User: The target is an HTH arsR-type domain-containing protein from a Chloroflexota bacterium.

Target sequence: MVGGKLSDDLERAVSALHDPTRRAILLDFYMTGAERTVDDVAKAARVHRTVAFSHLERLAALGYLSTSQLRGKSGKPAKLYRLTARPIELSYPMRRFELLAALLATSLKEFGNKGIQVARETGRHYGAGLVNRPATSVQDAFGQIAELGSDYSLEPNDLVVARNCIFREACRQNPEVVSQVHAGLLEGALQQAGLNCQVQPKECHGAGCSFHVVGSSVEALQPAS

Starting binder: GKKRQIELFITIFVDAFSRAYGGDIDVISRLRSLLESDDFNADTIIRFVEKNFGMSRKERIIVELFIYIFYRLRQDLKAEQ

The two are predicted to dock like this:
């Protein structure tokens, strides 16, 4: 039936999200990146263990969580849940932006190093356009680029970590091109915010991407300890 | 050459866009014409896409970035000729 048939992704998202408790559990995994046991989830969600177990098993069956074994304190195996790479998508008609980004990033490989260079410079210009005033702190700078949909944090040794990265799926498929676009975005935004810096990709993992930020102004923007 | 690379990019963009967003054949055909135009204008194409397809913020960022990247690559090709 045309128009009346929901996609597998849409049906999966509705099933995961319609129950308030299951929804809160799933979103906590996305926000934290944590690995949790049933007891961890029951405590955090303030529900009985059997309720938490039911929700976790449903989310695993829907493909949002995977499981592994963890030896318990008494030596008994405990199930450990963690987030899969599956995004939460709720749209109609269906949109395949992850396919679009991957195909377009792949097409840039046809231009070799020139494609990567242009992608990085364009990222820098676009990122600068997101910032409309100098930042008063690192937190203010990250707040100004919240439009990127990533949760940025500054870690020790001038490392910026991006969680819930908007480029996660495209980067998995085309890491060289996409990491440079993202590094450009950050560099342009931070420079426009007043940081005299360069940004280079360090690592991209399923939980997020990290970037090395080099420049004398990084220390000037860090909050007092 | 670079002209063949540009034609390949346009073909992939239009095909992927059509599969991802749908749209009637006239709108998709117009998108291809805008991408193929010798007087290519990135902002015009971005406004056309926003008007005709309605996009989430993530989709808009991705589409805008790649249209600007493509614009810059085309400008470099013109300068070499």
């Amino acid at each position: 039936m045309v128009g009346g048939k929901l996609s597998d992704d849409l049906e999966r998202a509705v099933s995961a999200l319609h129950d308030p408790t299951r929804r809160a559990i799933l979103l906590d995994f996305y926000m934290t990146g944590a690995e949790r046991t049933v007891d961890d989830v029951a405590k955090a969600a303030r529900v009985h263990r059997t309720v938490a177990f039911s929700h976790l098993e449903r989310l695993a069956a829907l493909g949002y969580l995977s499981t592994s074994q963890l030896r318990g304190k008494s030596g008994k195996p405990a199930k450990l849940y963690r987030l899969t790479a599956r995004p939460i998508e709720l749209s109609y008609p269906m949109r395949r932006f992850e396919l679009l980004a991957a195909l377009l990033a792949t097409s840039l490989k046809e231009f070799g190093n020139k494609g990567i260079q242009v992608a990085r410079e364009t990222g820098r210009h676009y990122g600068a356009g997101l910032v409309n005033r100098p930042a008063t702190s690192v937190q203010d700078a990250f707040g100004q680029i919240a439009e990127l949909g990533s949760d940025y944090s500054l870690e020790p040794n001038d490392l910026v970590v991006a969680r819930n990265c908007i480029f996660r799926e495209a980067c998995r498929q085309n890491p060289e091109v996409v990491s440079q676009v993202h590094a450009g975005l950050l560099e342009g935004a931070l420079q426009q915010a007043g940081l005299n810096c360069q940004v280079q990709p360090k690592e991209c993992h399923g939980a997020g991407c990290s970037f090395h930020v080099v420049g004398s102004s990084v220390e000037a923007l860090q909050p007092a300890s | 050459g670079k002209k063949r690379q540009i034609e390949l990019f346009i073909t992939i963009f239009v095909d992927a866009f059509s599969r991802a967003y749908g749209g009637d054949i006239d709108v998709i055909s117009r998108l291809r014409s805008l991408l193929e135009s010798d007087d290519f204008n990135a902002d015009t194409i971005i406004r056309f896409v926003e008007k005709n397809f309605g996009m989430s913020r993530k989709e808009r960022i991705i589409v805008e970035l790649f249209i600007y990247i493509f614009y810059r690559l085309r400008q470099d090709l013109k300068a070499e000729q």

Advisor: All structures and binding effects discussed here are computed, with none measured.

User: Should the binder's Leu73Lys variant be considered a predicted downgrade from the starting design?

Advisor: Yes, a large downgrade. Leu73, in the binder's fourth helix, rests against the target's Phe111 and Val118. With lysine there, no reliable bound arrangement emerges, probably because this greasy patch accommodates a charge poorly. The starting design remains the incumbent.

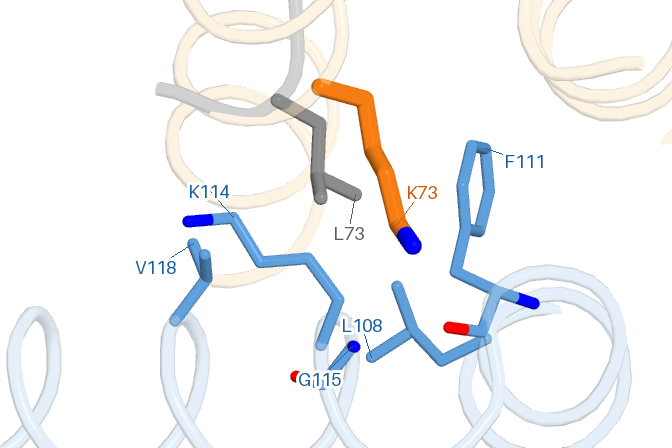
Leu73Lys is overlaid on the earlier pose near target Phe111 and Val118, with the old side chain gray, the new one orange and target residues blue. Each close-up shows one of several predicted models, with close polar atoms joined by dashes; the text goes by what most predictions agree on, which may be fewer bonds.

User: Predicted gain, loss or no change from Phe66Leu?

Advisor: A loss, so the incumbent stays. In the fourth helix, Phe66 spans the target's Leu104, Ala105 and Leu108, whereas leucine reaches only Leu104. Binder Ile61 also loses touch with target Leu148. Leucine is still hydrophobic, but seems too small to cover this surface.

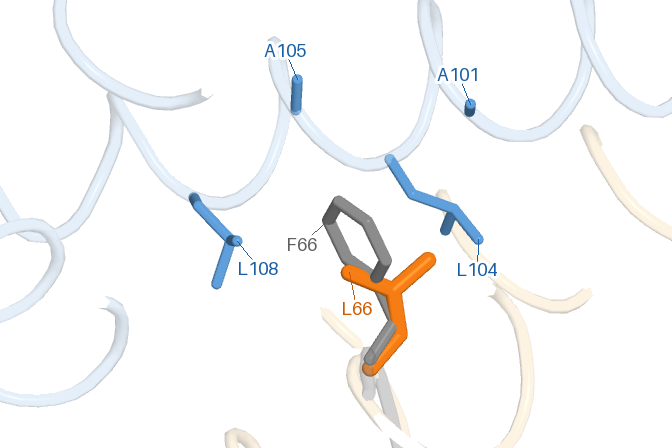
Phe66Leu is shown beside target Leu104, Ala105 and Leu108.

User: True or false: Phe17Met+Tyr68Phe+Ile69Arg is expected to outperform the incumbent in binding the target.

Advisor: False, it is expected to underperform badly. Phe17, in the first helix, only grazes target Leu100. In the fourth, Tyr68 lies against target Tyr126, and Ile69 against Leu108, Ala119 and Thr122. The variant has no dependable pose. Arginine in isoleucine's largely nonpolar site is a plausible cause, but this variant cannot separate the substitutions.

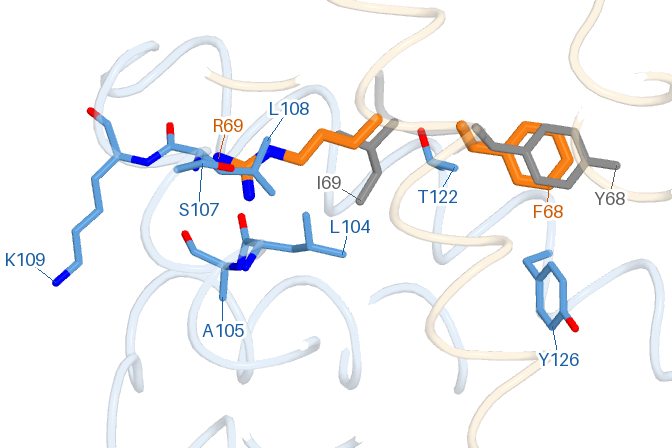
Ile69Arg and Tyr68Phe are overlaid on the earlier pose near target Leu108, Thr122 and Tyr126.

User: Assess whether Phe53Val+Glu59Ala+Ile61Leu damages predicted binding.

Advisor: It does; predicted binding suffers, and the incumbent stands. Loop residue Phe53 just brushes target Arg95, and valine makes no lasting contact. In the fourth helix, alanine keeps Glu59's contact with target Phe97 but gives up Arg95, while Leu61 retains Tyr126 and Leu148 and adds Glu147. Binder Gly54 loses its backbone hydrogen bond to Arg95. The weakened hold around Arg95 may outweigh a new salt bridge from binder Arg72 to target Glu121, though no single substitution can be blamed.

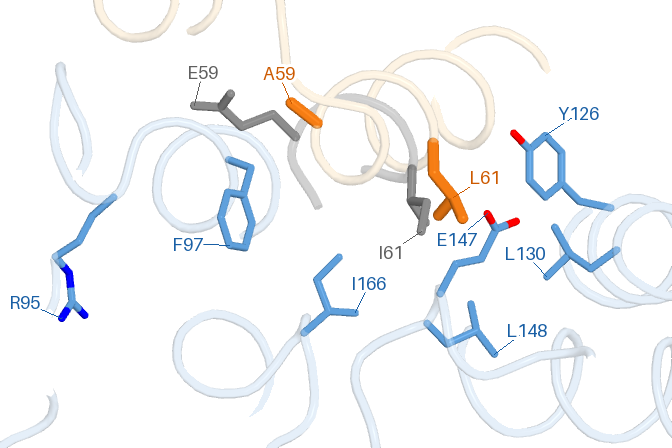
Ile61Leu and Glu59Ala are shown with target Arg95, Phe97, Tyr126, Glu147 and Leu148.

User: Is Phe13Arg+Ala20Pro+Leu65Gln a predicted downgrade from the incumbent?

Advisor: Yes, a severe one, and it is discarded. In the first helix, Phe13 touches target Leu104 and Ala20 touches Arg96. In the fourth, Leu65 nestles among target Tyr126, Phe167 and Leu185. The variant finds no convincing placement. Any of the substitutions could be responsible, since arginine and glutamine bring polar groups to hydrophobic sites and proline tends to disrupt helices.

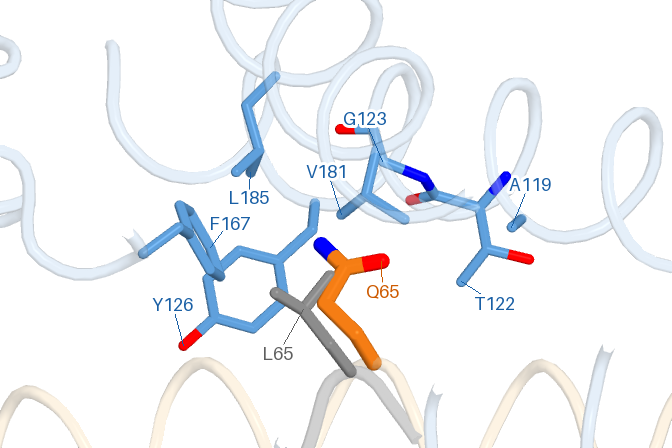
Leu65Gln is overlaid on the earlier pose among target Tyr126, Phe167 and Leu185.

User: Does Gln5Tyr give a computed gain, loss or no change?

Advisor: A large gain, making this variant the incumbent. Gln5, early in the first helix, touches target Phe111 and hydrogen-bonds to the backbone of Glu110. Tyrosine gives up that bond but lies across Ser107, Leu108, Glu110 and Phe111. Nearby, binder Lys2 reaches Phe111, Arg4 forms a salt bridge with Glu110, and Leu8 meets Ser107. The broad ring appears to seat this end of the helix better, outweighing the packing lost between binder Ile62, Phe66 and Asp76 and target Phe97, Leu108 and Lys114, respectively.

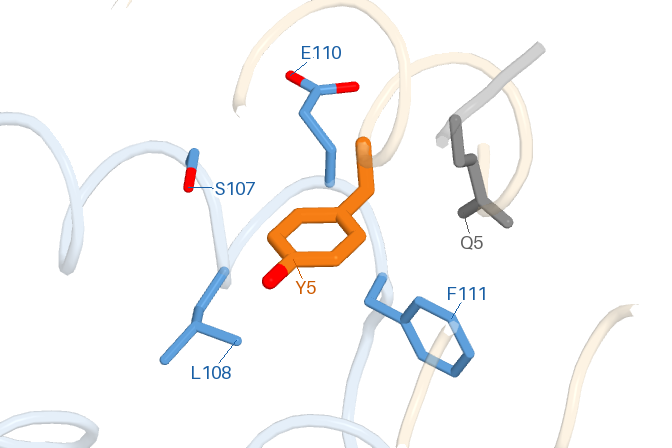
Gln5Tyr is shown against target Ser107, Leu108, Glu110 and Phe111.

User: True or false: Gly1Asn+Phe66Leu+Leu73Val would beat the incumbent in predicted binding.

Advisor: False, it would fall far short. Gly1, at the binder's tip, skims target Glu110 and Phe111. In the incumbent, Phe66 covers target Ala101, Leu104 and Ala105, and Leu73 covers Phe111, Gly115 and Val118. No trustworthy complex is predicted for the variant. Phe66Leu is unfavorable alone in the starting design, and shrinking a second hydrophobic side chain may compound the damage.

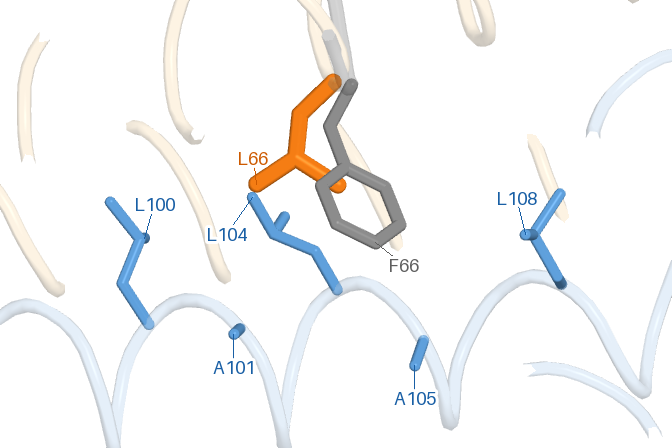
Phe66Leu is overlaid on the earlier pose near target Ala101, Leu104 and Ala105.

User: Assess whether Glu59Arg harms modelled binding.

Advisor: It does; modelled binding suffers greatly, and the incumbent is kept. Glu59 leans on target Phe97, next to Arg95 and Arg96. With arginine, the binder's position becomes uncertain. Reversing the charge beside these positive residues probably causes repulsion, which suggests that an acid suits the site.

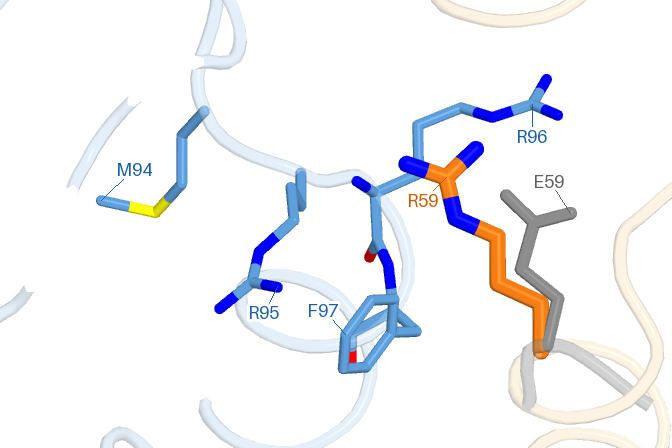
Glu59Arg is overlaid on the earlier pose near target Arg95, Arg96 and Phe97.

User: Should Lys2Met count as a downgrade in the predictions?

Advisor: Yes, a large one, so it is dropped. Lys2 in the first helix touches target Phe111, while methionine has no persistent partner. Binder Arg4 loses its salt bridge to Glu110, and Tyr5 slips off Ser107 and Leu108. The packing given up with Gln5Tyr returns, so the binder may be shifting back toward its starting fit.

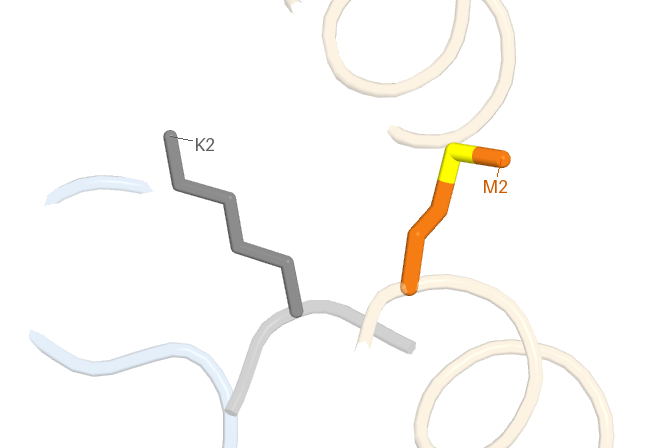
Lys2Met is shown with the old binder overlaid on the new pose and no target residue near enough to draw.

User: Gain, loss or no change in expected binding from Leu73Ile?

Advisor: A large loss; the incumbent holds. Isoleucine keeps leucine's contacts with target Phe111 and Val118 but misses Gly115. Binder Tyr5 also loses Glu110, while binder Arg57 gains packing against Glu147. These modest changes do not fully explain the drop. Isoleucine branches closer to the backbone, so shape may matter here as well as hydrophobicity.

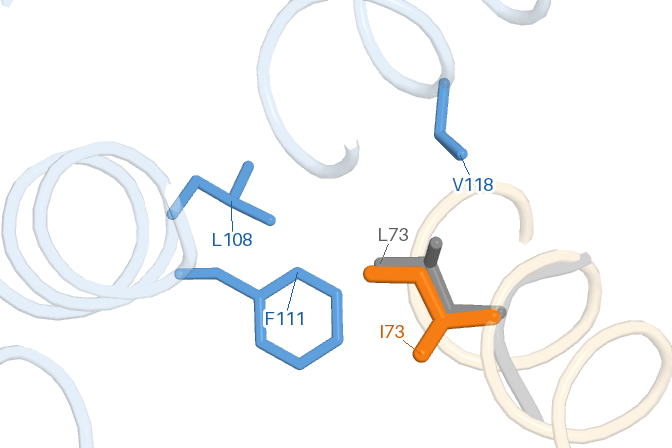
Leu73Ile is shown near target Leu108, Phe111 and Val118, with the old binder overlaid on the new pose.

User: True or false: Tyr68Phe is predicted to bind better than the incumbent.

Advisor: False, it is predicted to do much worse and is set aside. Either ring rests on target Tyr126. Farther away, binder Arg4 loses its bridge to Glu110 and Tyr5 leaves Ser107 and Leu108, although binder Arg57 and Phe66 gain packing on Glu147 and Leu108, respectively. The local contacts do not reveal why the hydroxyl matters. This substitution may also contribute to the poor result of Phe17Met+Tyr68Phe+Ile69Arg.

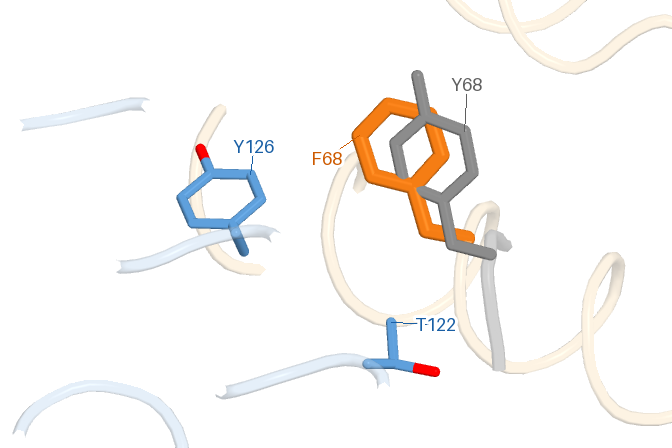
Tyr68Phe is shown beside target Thr122 and Tyr126.

User: Assess whether Arg60Leu damages computed binding.

Advisor: It does, heavily, leaving the incumbent in place. Arg60, in the fourth helix, has only a glancing contact with target Tyr126, and leucine has no stable one. Binder Ile62 and Phe66 regain Phe97 and Leu108, respectively, but the Arg4 bridge and Tyr5's contacts with Ser107 and Leu108 vanish again. The effect looks indirect, and its cause is unclear.

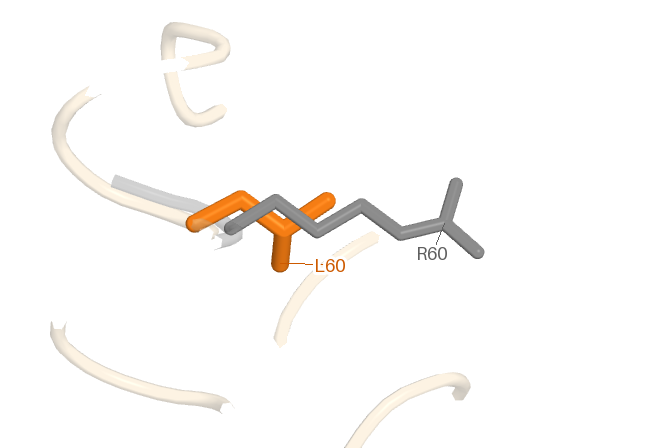
Arg60Leu is shown with no target residue close enough to draw.

User: Would Tyr5Arg+Glu64Ile+Leu65Phe be a predicted step down from the incumbent?

Advisor: Yes, a steep one, and it is not kept. Tyr5 covers the target patch from Ser107 to Phe111, Glu64 in the fourth helix hydrogen-bonds to target Tyr126, and Leu65 fits among Thr122, Tyr126, Phe167 and Val181. The variant yields no reliable pose. Isoleucine cannot make that hydrogen bond and phenylalanine may crowd the pocket, but the individual effects are unresolved.

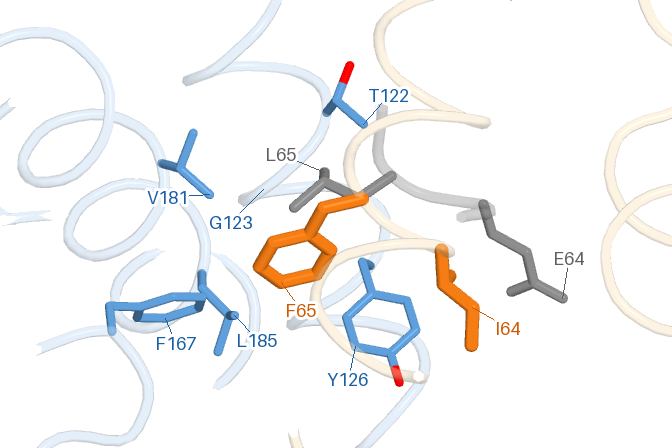
Leu65Phe and Glu64Ile are shown with target Thr122, Tyr126, Phe167 and Val181.

User: Predicted gain, loss or no change from Leu73Phe?

Advisor: A large loss, so leucine stays. Its contacts with target Phe111, Gly115 and Val118 give way to an ill-defined complex, perhaps because the ring is too bulky. Together with the lysine and isoleucine results, this suggests a site that needs a nonpolar side chain of leucine's particular size and shape.

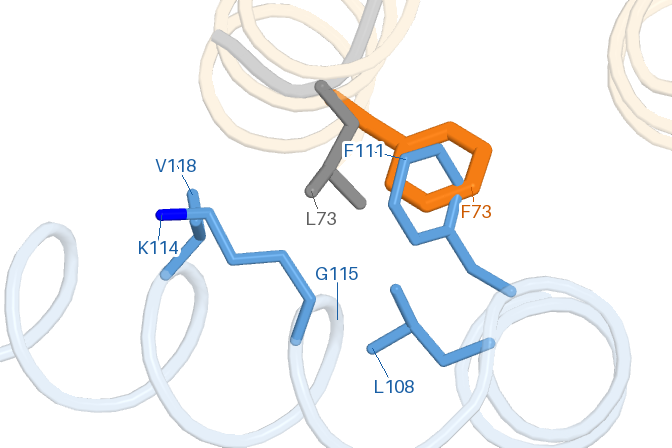
Leu73Phe is overlaid on the earlier pose near target Phe111, Gly115 and Val118.

User: True or false: Tyr5Lys+Leu8Arg+Tyr21Phe would outperform the incumbent in modelled binding.

Advisor: True, it is modelled to outperform it and becomes the incumbent. All these positions are in the first helix. Lys5 keeps tyrosine's contacts with target Glu110 and Phe111 but releases Ser107 and Leu108, which binder Phe9 takes up as it leaves Leu104. Binder Ile12 also reaches Ser107. Where Leu8 touches Ser107, Arg8 forms a salt bridge with Glu110, while Arg4's bridge and Lys2's contact with Phe111 disappear. Tyr21 has no consistent partner, but Phe21 settles against target Arg96 and Leu100. Charge pairing and added hydrophobic packing may both help, though no substitution can be credited alone.

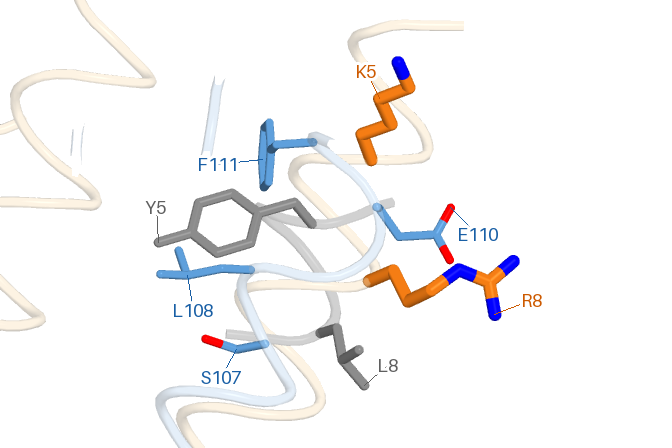
Tyr5Lys and Leu8Arg are shown with target Ser107, Leu108, Glu110 and Phe111.

User: Which design is best overall, and what does this target want from a binder?

Advisor: The best carries Gln5Lys+Leu8Arg+Tyr21Phe relative to the start. It is predicted to bind far better than the starting design, with a confidently modelled interface.

Final binder: GKKRKIERFITIFVDAFSRAFGGDIDVISRLRSLLESDDFNADTIIRFVEKNFGMSRKERIIVELFIYIFYRLRQDLKAEQ

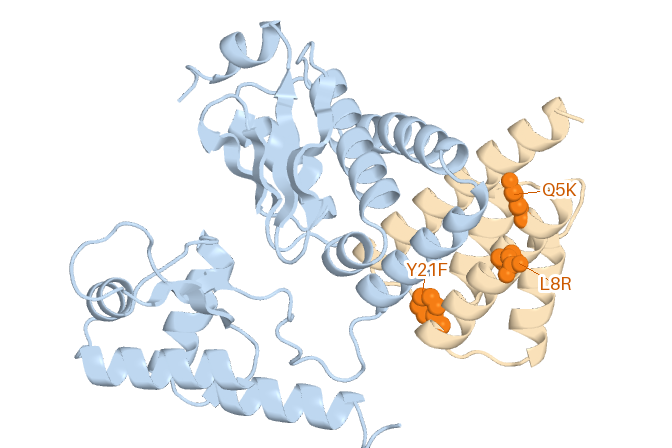
The final complex shows the target in pale blue and the binder in pale orange, with side chains that differ from the start as orange spheres.

The predictions favor a hydrophobic face shared by the binder's first and fourth helices. Binder Phe9, Phe13 and Phe66 lay aromatic rings along the target's stretch from Leu104 to Phe111, and Phe21 meets Arg96 and Leu100. Aliphatic side chains fill the neighboring sites: binder Ile62 by target Phe97, Leu65 between Tyr126 and Phe167, Ile69 by Leu108 and Ala119, and Leu73 by Phe111 and Val118.

Around that core, the favored design pairs opposite charges: binder Arg8 with target Glu110, Arg57 with Glu147, Glu59 with Arg96, and Asp76 with Lys114. Binder Glu64 hydrogen-bonds to target Tyr126, and Tyr68 rests against the same ring. Binder position 5 does well with tyrosine, or with lysine when Arg8 and Phe21 accompany it.

The predictions argue against shrinking binder Phe66, swapping Leu73 even for similar residues, making position 59 positive, or removing Tyr68's hydroxyl. Polar substitutions in the core also look risky, though most come in combinations. Even peripheral Lys2 and Arg60 fare badly with the nonpolar replacements tried, so a light contact is no assurance that a position is free to change.